Editing a minibinder against a Candida glabrata methyltransferase

The target is methylated-DNA--protein-cysteine methyltransferase from Candida glabrata.

Target sequence: MEDLLYSFVVTDITSALVFVRRQTDALVYASLGLNKKQLLKGARTAFNQLSKKSAIHYNFKQIEVESEQEHVEKFQDTVNKFTKLLEGHIVKDLHYEYMFGTSLQHRIWDELVKIPHGKVTTYKEIADKLKIKNGSRAIGSGIGSNNIAIVIPCHRVVCSNGTLSGYKWSTSLKRKLLEREHVYASNKKDALNKDTKISLMKYKYSA

Starting binder sequence: MTEAARDEWRYSVYLRIKAQEGVFEFVRALIGDPAISPDDLDVVYRIFANQRFPLAGERRRKAANLRAMERRLRAAGYAEQVEQFQ

Predicted structure:
């Protein structure tokens, strides 16, 4: 049996549900949305699926109060760092670990983490760099499997033509996250169509 | 109001509430503003509900403001959204 510590974060653009693994003090799960019940249901589904493979029971323990206990202080520090990331700030030394995913997905997520604040890359470029068979499809699938929002910055990956494509937690939120990082659509801000585009000339990261 | 202007306003409200100085008066003024949309009030509600206050008097003032926002949101058809936070 393992304890997973959690709390909700609320900002102007979204709420988030954040889990930290008690044994490692690492952030292991983050999801975005406005509905607390839906966020918790998604987390319970994810950890129940993990439990079937690990044979470990995962206890959800909500942290609501400050404490002098070391693990509560570490938890709160991690949540504060996550909140800064969600606000669009640069944060270093946030401790996270992968409890989910295949070895291939971990390679994809490690490449995503290298994308700097205020920059984007494309599905094609990640696929090319990793030399992954069925390139852009495999990258899209790996990104869709991400259970650590913001920390694994899949919102920074766009199509080769600059369109946002999808995002696990909605395309509207992807745009807002990018805007908080000062990455703006090249078409007008009040555009309501699905053709929102990011200028790759302006924002693309070249490793 | 454009989407960009609304996003900027919401961010300014977030920072103002997070700073906490004079926050109860600020939130009460927003609750009393008939021009605030239910969508915007819902954002204020969620941000304010997540604030922690160390003093019992402050916690009572928080609860009073939350109840006032909840009443207005329920009247606007946002009962399900309110129940998410109870």
């Amino acid at each position: 049996m393992e304890d997973l510590l959690y709390s909700f974060v609320v900002t102007d653009i979204t709420s988030a549900l954040v889990f930290v693994r008690r044994q490692t003090d690492a952030l292991v799960y983050a999801s975005l949305g406005l509905n607390k019940k839906q966020l918790l249901k998604g987390a319970r589904t994810a950890f129940n699926q993990l439990s079937k493979k690990s044979a470990i029971h995962y206890n959800f323990k909500q942290i609501e109060v400050e404490s002098e206990q070391e693990h509560v202080e570490k938890f709160q520090d991690t949540v504060n760092k996550f909140t800064k990331l969600l606000e669009g700030h640069i944060v270093k030394d946030l401790h996270y670990e992968y409890m989910f995913g295949t070895s291939l997905q971990h390679r994809i997520w490690d490449e995503l983490v290298k994308i700097p604040h205020g920059k984007v890359t494309t599905y094609k470029e990640i696929a090319d760099k990793l030399k992954i068979k069925n390139g852009s499809r495999a990258i899209g699938s790996g990104i869709g499997s991400n259970n650590i929002a913001i920390v694994i910055p899949c919102h920074r990956v766009v199509c080769s033509n600059g369109t946002l494509s999808g995002y696990k937690w909605s395309t509207s939120l992807k745009r807002k996250l990018l805007e908080r990082e000062h990455v703006y659509a090249s078409n007008k801000k009040d555009a309501l169509n699905k053709d929102t585009k990011i200028s790759l000339m302006k924002y693309k990261y070249s490793a | 109001m454009t989407e960009a202007a609304r996003d900027e306003w919401r961010y300014s409200v977030y920072l103002r509430i997070k700073a906490q100085e004079g926050v109860f008066e600020f939130v009460r003024a927003l609750i009393g503003d008939p021009a605030i949309s239910p969508d915007d009030l819902d954002v204020v509600y969620r941000i304010f509900a997540n604030q922690r206050f160390p003093l019992a008097g402050e916690r009572r003032r928080k609860a009073a403001n939350l109840r006032a926002m909840e009443r207005r949101l329920r009247a606007a058809g946002y009962a399900e959204q309110v129940e998410q936070f109870q």

Every structure and outcome here reflects how a predictive model sees the interface, and none comes from an experiment.

What happens when the starting design, our first parent sequence, takes Y11R in helix 1 and M69A in helix 4? Predicted affinity falls sharply. In the parent, binder Tyr11 lies against target Asp12 and Arg180, while binder Met69 has no lasting contact with the target. The mutant cannot be placed reliably, so its contacts cannot show which edit matters.

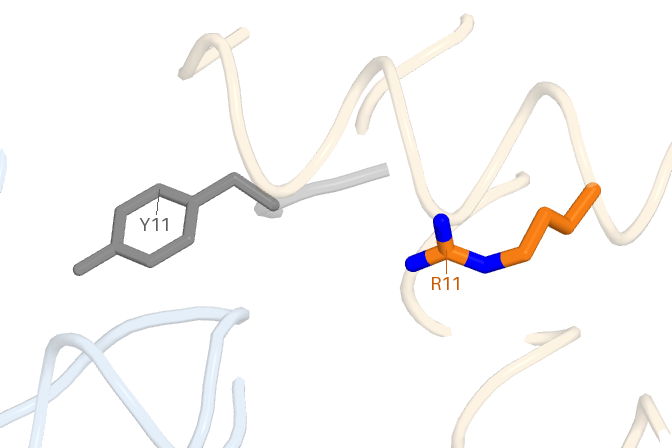
Y11R, with the old binder overlaid on the new pose and no target residue near enough to draw; close-ups show old side chains in gray, new ones in orange and target residues in blue. In every panel, a dashed line is a polar contact in that particular model; the text counts only contacts that most of the models share.

How does the binder fare with P54S in a loop, M69A, and A79G in helix 5? Predicted binding is greatly reduced. None of the original residues touches the target consistently, yet the mutant has no dependable placement. Losing a proline and gaining a glycine may loosen the binder's own fold.

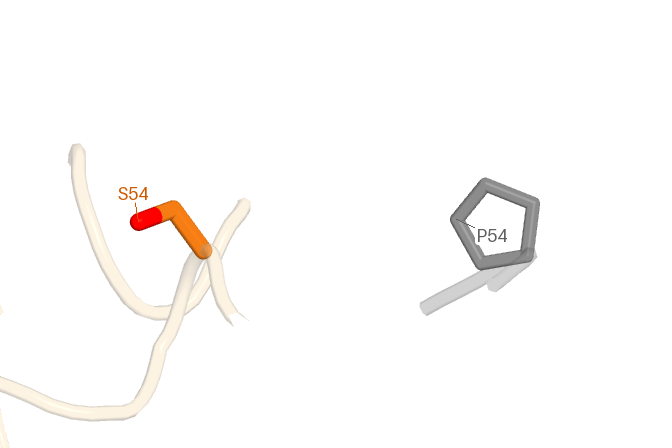
P54S, with the old binder overlaid on the new pose and no target residue in drawing range.

What about Y14F in helix 1 with F85L in helix 5? Predicted affinity decreases steeply. Binder Tyr14 rests against target Thr11, Asp12 and Glu87 and hydrogen-bonds to Glu87, while binder Phe85 meets target Lys36. The edits remove a hydroxyl and an aromatic ring, respectively, and either loss could explain why the mutant's pose is uncertain.

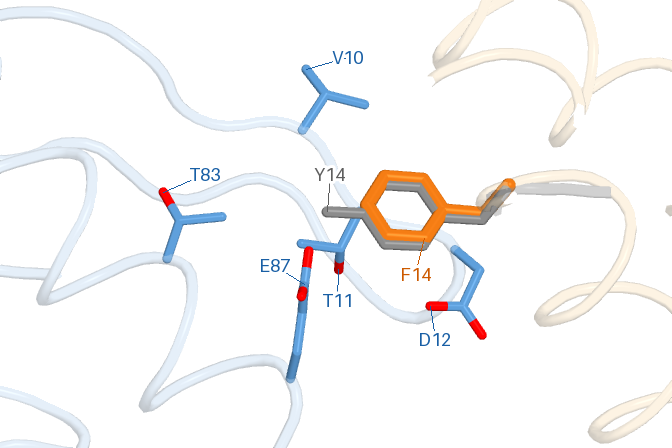
Y14F among target Val10, Thr11, Asp12, Thr83 and Glu87.

What follows from D7Y and Y14N in helix 1, together with F85W? Predicted binding is reduced. Binder Asp7 had a salt bridge to target Lys176; Tyr7 instead lies against target Glu179 and Arg180, hydrogen-bonding to the latter. Binder Trp85 spreads across target Phe8, Val10, Ser15, Leu34 and Lys36. Binder Asn14 keeps the hydrogen bond to target Glu87 but loses the ring's packing against Thr11 and Glu87. The lost ring and salt bridge may outweigh the added contacts.

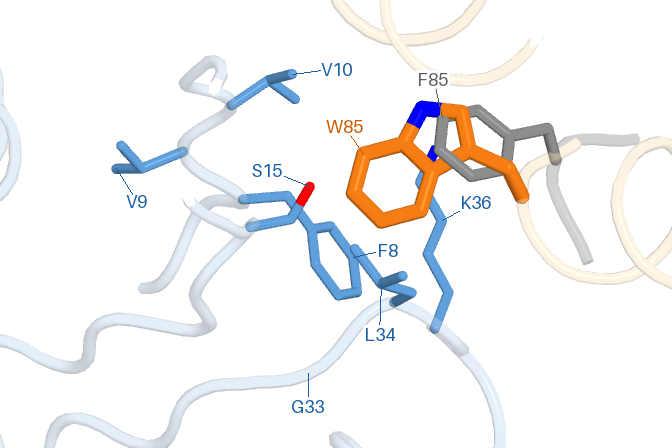
F85W beside target Phe8, Val10, Ser15, Leu34 and Lys36.

Where do R52L in a loop and Q84E in helix 5 lead? Predicted affinity falls a long way, and no reliable pose emerges. Binder Arg52 hydrogen-bonds to the backbone of target Glu64, which a leucine side chain cannot do. Binder Gln84, which lies against target Asn35, becomes charged. Either change could be responsible.

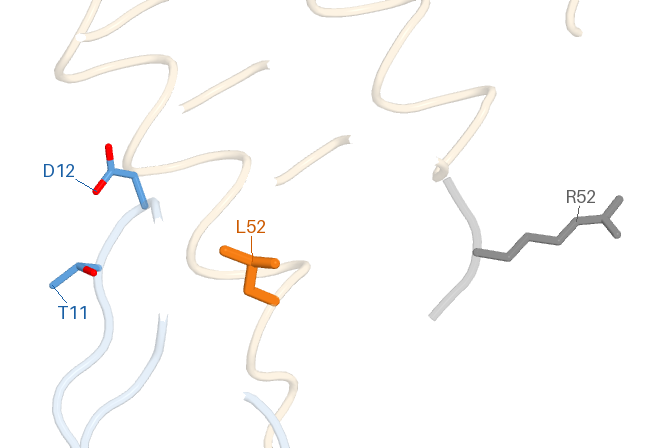
R52L with target Thr11 and Asp12, the old binder overlaid on the new pose.

How does D7Y do when paired with Q84T? Predicted affinity decreases. Binder Tyr7 again trades the salt bridge to target Lys176 for contacts with Glu179 and Arg180, and the shorter binder Thr84 only grazes target Asn35. As in the earlier D7Y mutant, binder Tyr11 loses its contact with target Asp12, hinting that a bulky residue at position 7 shifts helix 1.

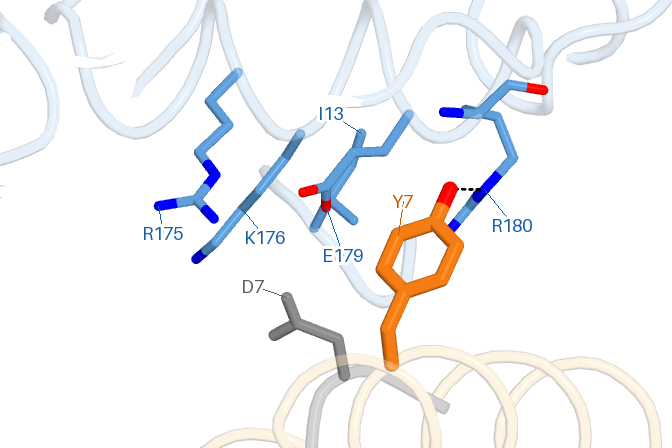
D7Y near target Ile13, Arg175, Lys176, Glu179 and Arg180.

What if Y11E and Y14H come with N50F in helix 3? Predicted binding is strongly reduced. The mutant gives up both tyrosines that lie against target Asp12, and puts a large ring where binder Asn50 met target Val10. With no trustworthy pose, these effects cannot be separated.

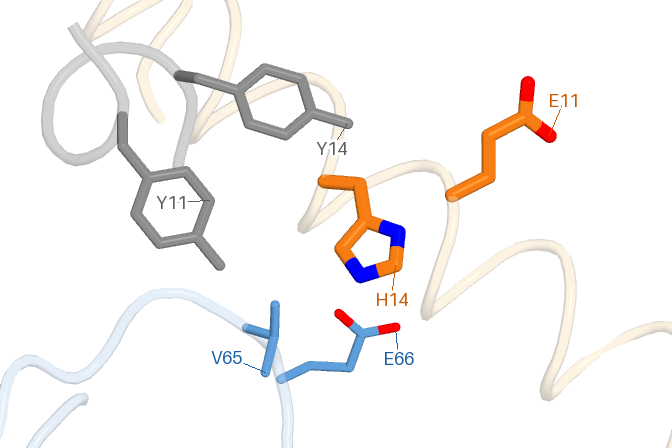
Y14H and Y11E with target Val65 and Glu66, the old binder overlaid on the new pose.

What does Y11R do alongside Q84N? Predicted binding is essentially unchanged, and the parent sequence stays. Binder Arg11 loses the contact with target Asp12 but still lies against Arg180 despite their like charges. Binder Asn84 stays against target Asn35, and binder Arg52 gains a salt bridge to target Glu66 while losing its hydrogen bond to Glu64. Arginine can thus be tolerated at position 11, so it seems insufficient to explain the first mutant's result.

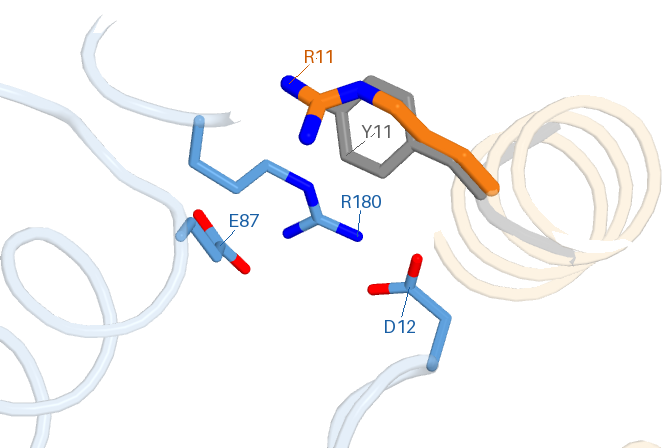
Y11R with target Asp12, Glu87 and Arg180.

What comes of two histidines in helix 1, R10H and Y14H? Predicted affinity decreases greatly, leaving the pose unresolved. Removing binder Arg10 might be expected to ease repulsion from target Lys176. Any such relief may be outweighed by histidine's shorter reach at position 14, where tyrosine spans target Thr11, Asp12 and Glu87.

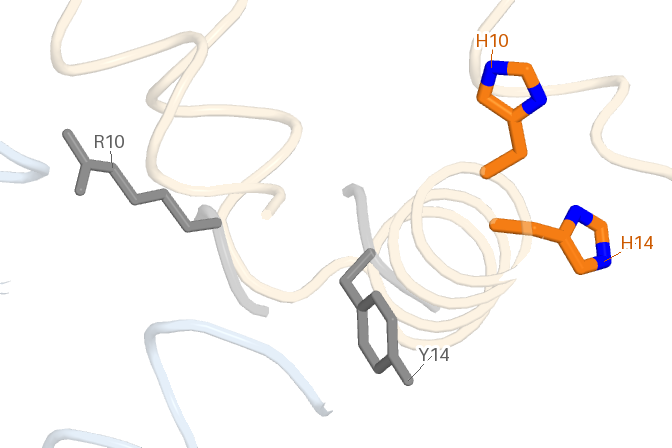
Y14H and R10H, with the old binder overlaid on the new pose and no target residue close enough to show.

And E3Q, at the start of helix 1, combined with Y14K and N50Y? Predicted affinity falls heavily. Glutamine cannot keep the salt bridge from binder Glu3 to target Arg175, and position 50 again becomes bulky. Binder Lys14 could in principle pair with target Asp12 or Glu87, but no dependable pose supports the idea that charge can replace the ring.

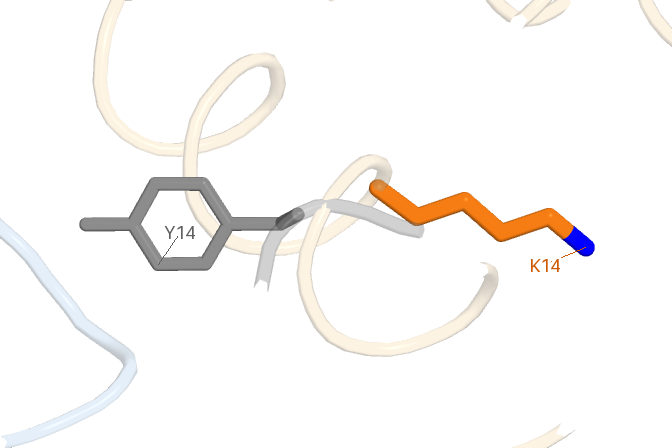
Y14K, with the old binder overlaid on the new pose and no target residue in range.

How does Q84E behave with the loop edit Q20G? Predicted binding is reduced. Binder position 20 makes no persistent target contact before or after, while binder Glu84 only brushes target Asn35 and binder Arg52 loses its hydrogen bond to target Glu64. The decline is milder than when Q84E came with R52L, suggesting that losing the arginine contributed there.

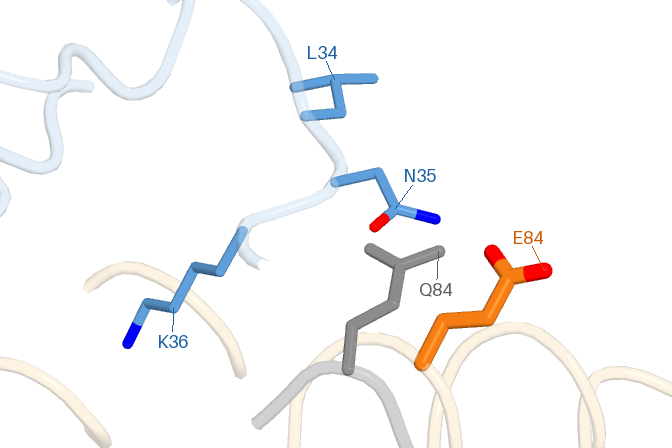
Q84E beside target Leu34, Asn35 and Lys36.

What is the effect of Y11Q with Y14H? There is a large decrease in predicted affinity, and the mutant finds no convincing position. Both tyrosines next to target Asp12 are gone. Since position 11 has tolerated one replacement and every mutant lacking binder Tyr14 has lost ground, Y14H is the likelier cause.

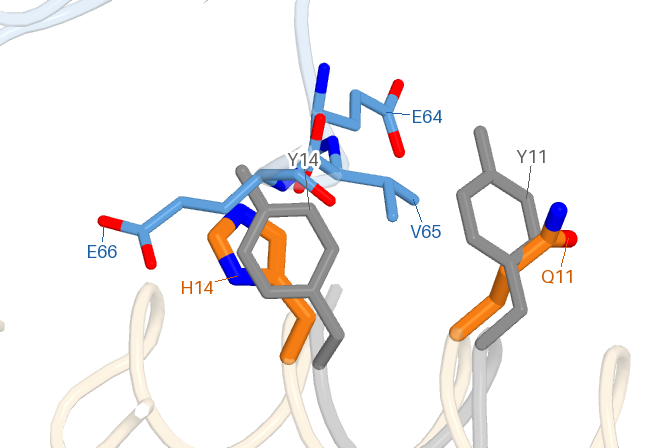
Y14H and Y11Q with target Glu64, Val65 and Glu66, the old binder overlaid on the new pose.

What happens with A4Q in helix 1 and N50V? Predicted binding is much reduced. In the parent, binder Ala4 touches target Lys189 and binder Asn50 touches target Val10. Valine looks like a natural partner for valine, but its branched side chain is often awkward in a helix. The mutant's pose is too uncertain to test that explanation.

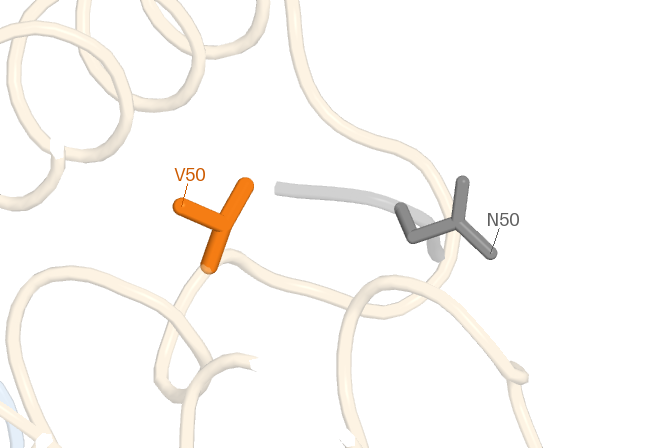
N50V, with the old binder overlaid on the new pose and no target residue near enough to draw.

How about A4E with K18N, both in helix 1? Predicted affinity falls steeply, with no reliable placement. Asparagine cannot keep the salt bridge from binder Lys18 to target Glu87. That loss may matter more than relief from nearby target Lys84, though the new charge at binder position 4 could also contribute.

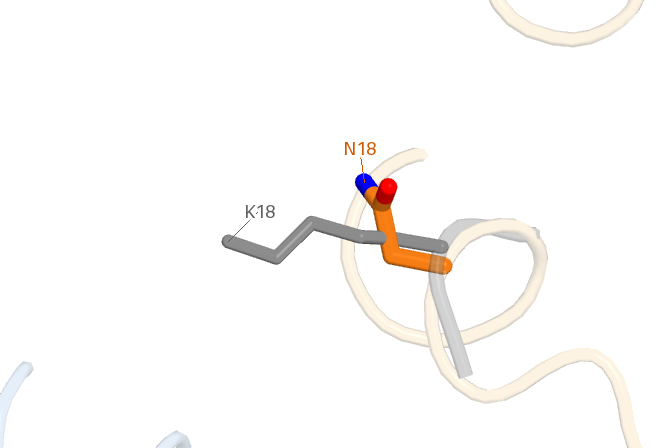
K18N, with the old binder overlaid on the new pose and no target residue within drawing distance.

What does pairing A4Q with F85W bring? Predicted affinity rises, and this mutant becomes the parent sequence. Binder Gln4 loses alanine's contact with target Lys189. Where binder Phe85 met only target Lys36, Trp85 also covers Val10, Ser15 and Leu34 and makes a backbone hydrogen bond with Lys36. Binder Ile47 gains contact with target Val10 too. Fuller coverage of this partly hydrophobic patch is a plausible cause, although neither edit is tested alone.

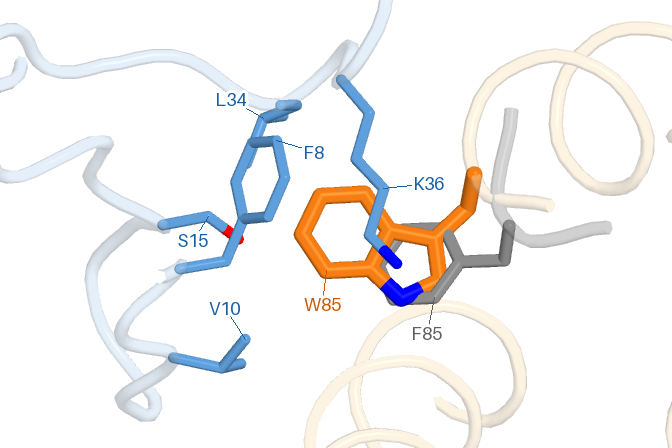
F85W with target Phe8, Val10, Ser15, Leu34 and Lys36.

What if this parent takes A29R in helix 2, D42A in helix 3 and M69A? Predicted binding is improved, and all three edits are carried forward. None of these positions holds a target contact before or after. However, binder Arg46, a helical turn from position 42, gains contact with target Val10 and hydrogen bonds to the backbone of Thr11 and Asp12. Removing the nearby negative charge may free that arginine to face the target, but the credit cannot be assigned. M69A also appeared in two heavy losses, so an edit's companions matter.

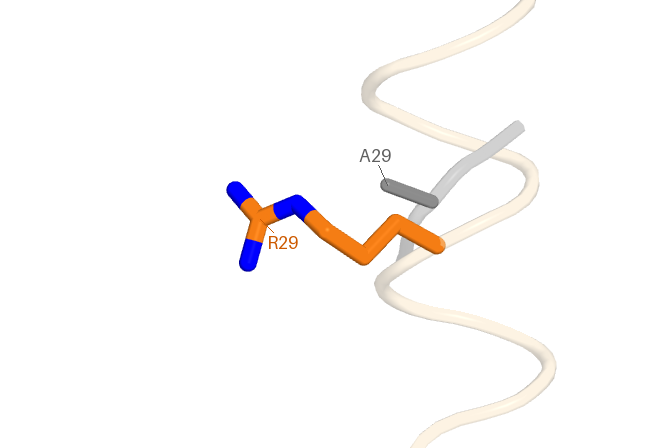
A29R, with no target residue close enough to draw.

What happens when Q4A and W85F restore two starting residues? Predicted affinity increases, and this mutant becomes the parent sequence. Binder position 4 has no stable target contact either way. Binder Trp85 covered a patch including target Phe8, Val10, Leu34, Lys36 and Leu39, whereas Phe85 only skims Leu34 and Lys36. The contacts do not explain the gain, and the value of this pair of residues appears to depend on the rest of the binder.

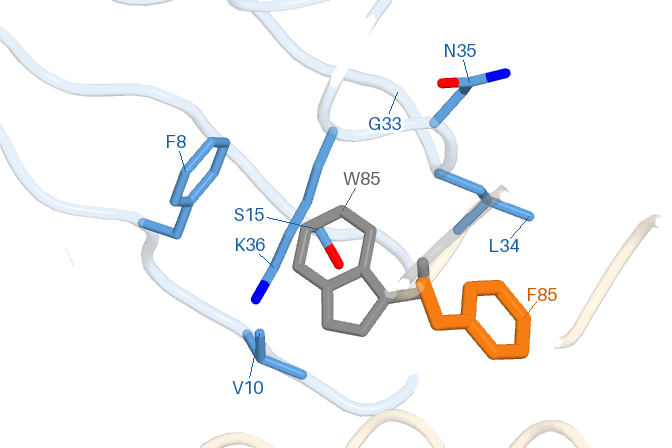
W85F with target Phe8, Val10, Ser15, Leu34, Asn35 and Lys36.

This last mutant is the best design overall. Its predicted binding is greatly improved over the start and its interface is modelled with confidence, yet it differs only by A29R, D42A and M69A.

Final binder sequence: MTEAARDEWRYSVYLRIKAQEGVFEFVRRLIGDPAISPDDLAVVYRIFANQRFPLAGERRRKAANLRAAERRLRAAGYAEQVEQFQ

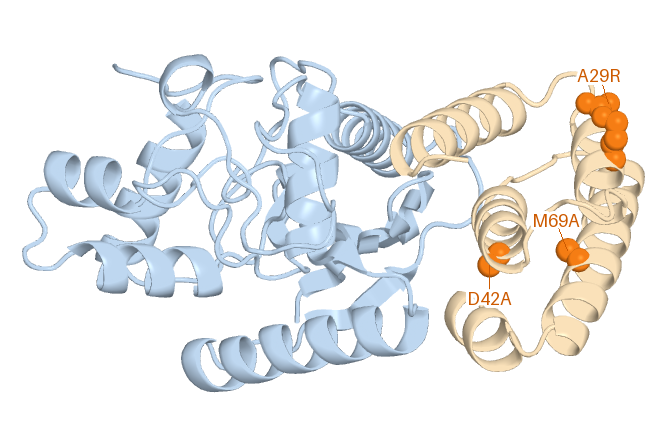
The final complex, with the target in pale blue, the binder in pale orange and side chains that differ from the start as orange spheres.

Along binder helix 1, the predictions favor a tyrosine at position 14, offering a ring to target Thr11 and Asp12 and a hydrogen bond to Glu87. Mutants with phenylalanine, asparagine, histidine or lysine there all fare worse, though each carries other edits. They also favor keeping the salt bridges from binder Glu3 to target Arg175 and from binder Lys18 to target Glu87. Binder position 11 suits a large side chain against target Arg180, with tyrosine retained and arginine tolerated in one setting.

Elsewhere, the favored binder has Arg46 hydrogen-bonding to the target backbone at Thr11, Asp12 and Thr14, and Arg52 doing so at target Glu64. Its hydrophobic Ile47 and small, polar Asn50 meet target Val10, and a neutral amide at binder position 84 meets target Asn35. Binder position 85 suits an aromatic ring, whose preferred size seems to depend on context.

With the caution that all edits came in groups, the predictions argue against tyrosine at binder position 7, aromatic residues or valine at 50, leucine at 52, and glutamate or threonine at 84. They favor preserving the interface side chains while adjusting the residues around them, and they do not reward extra contact for its own sake.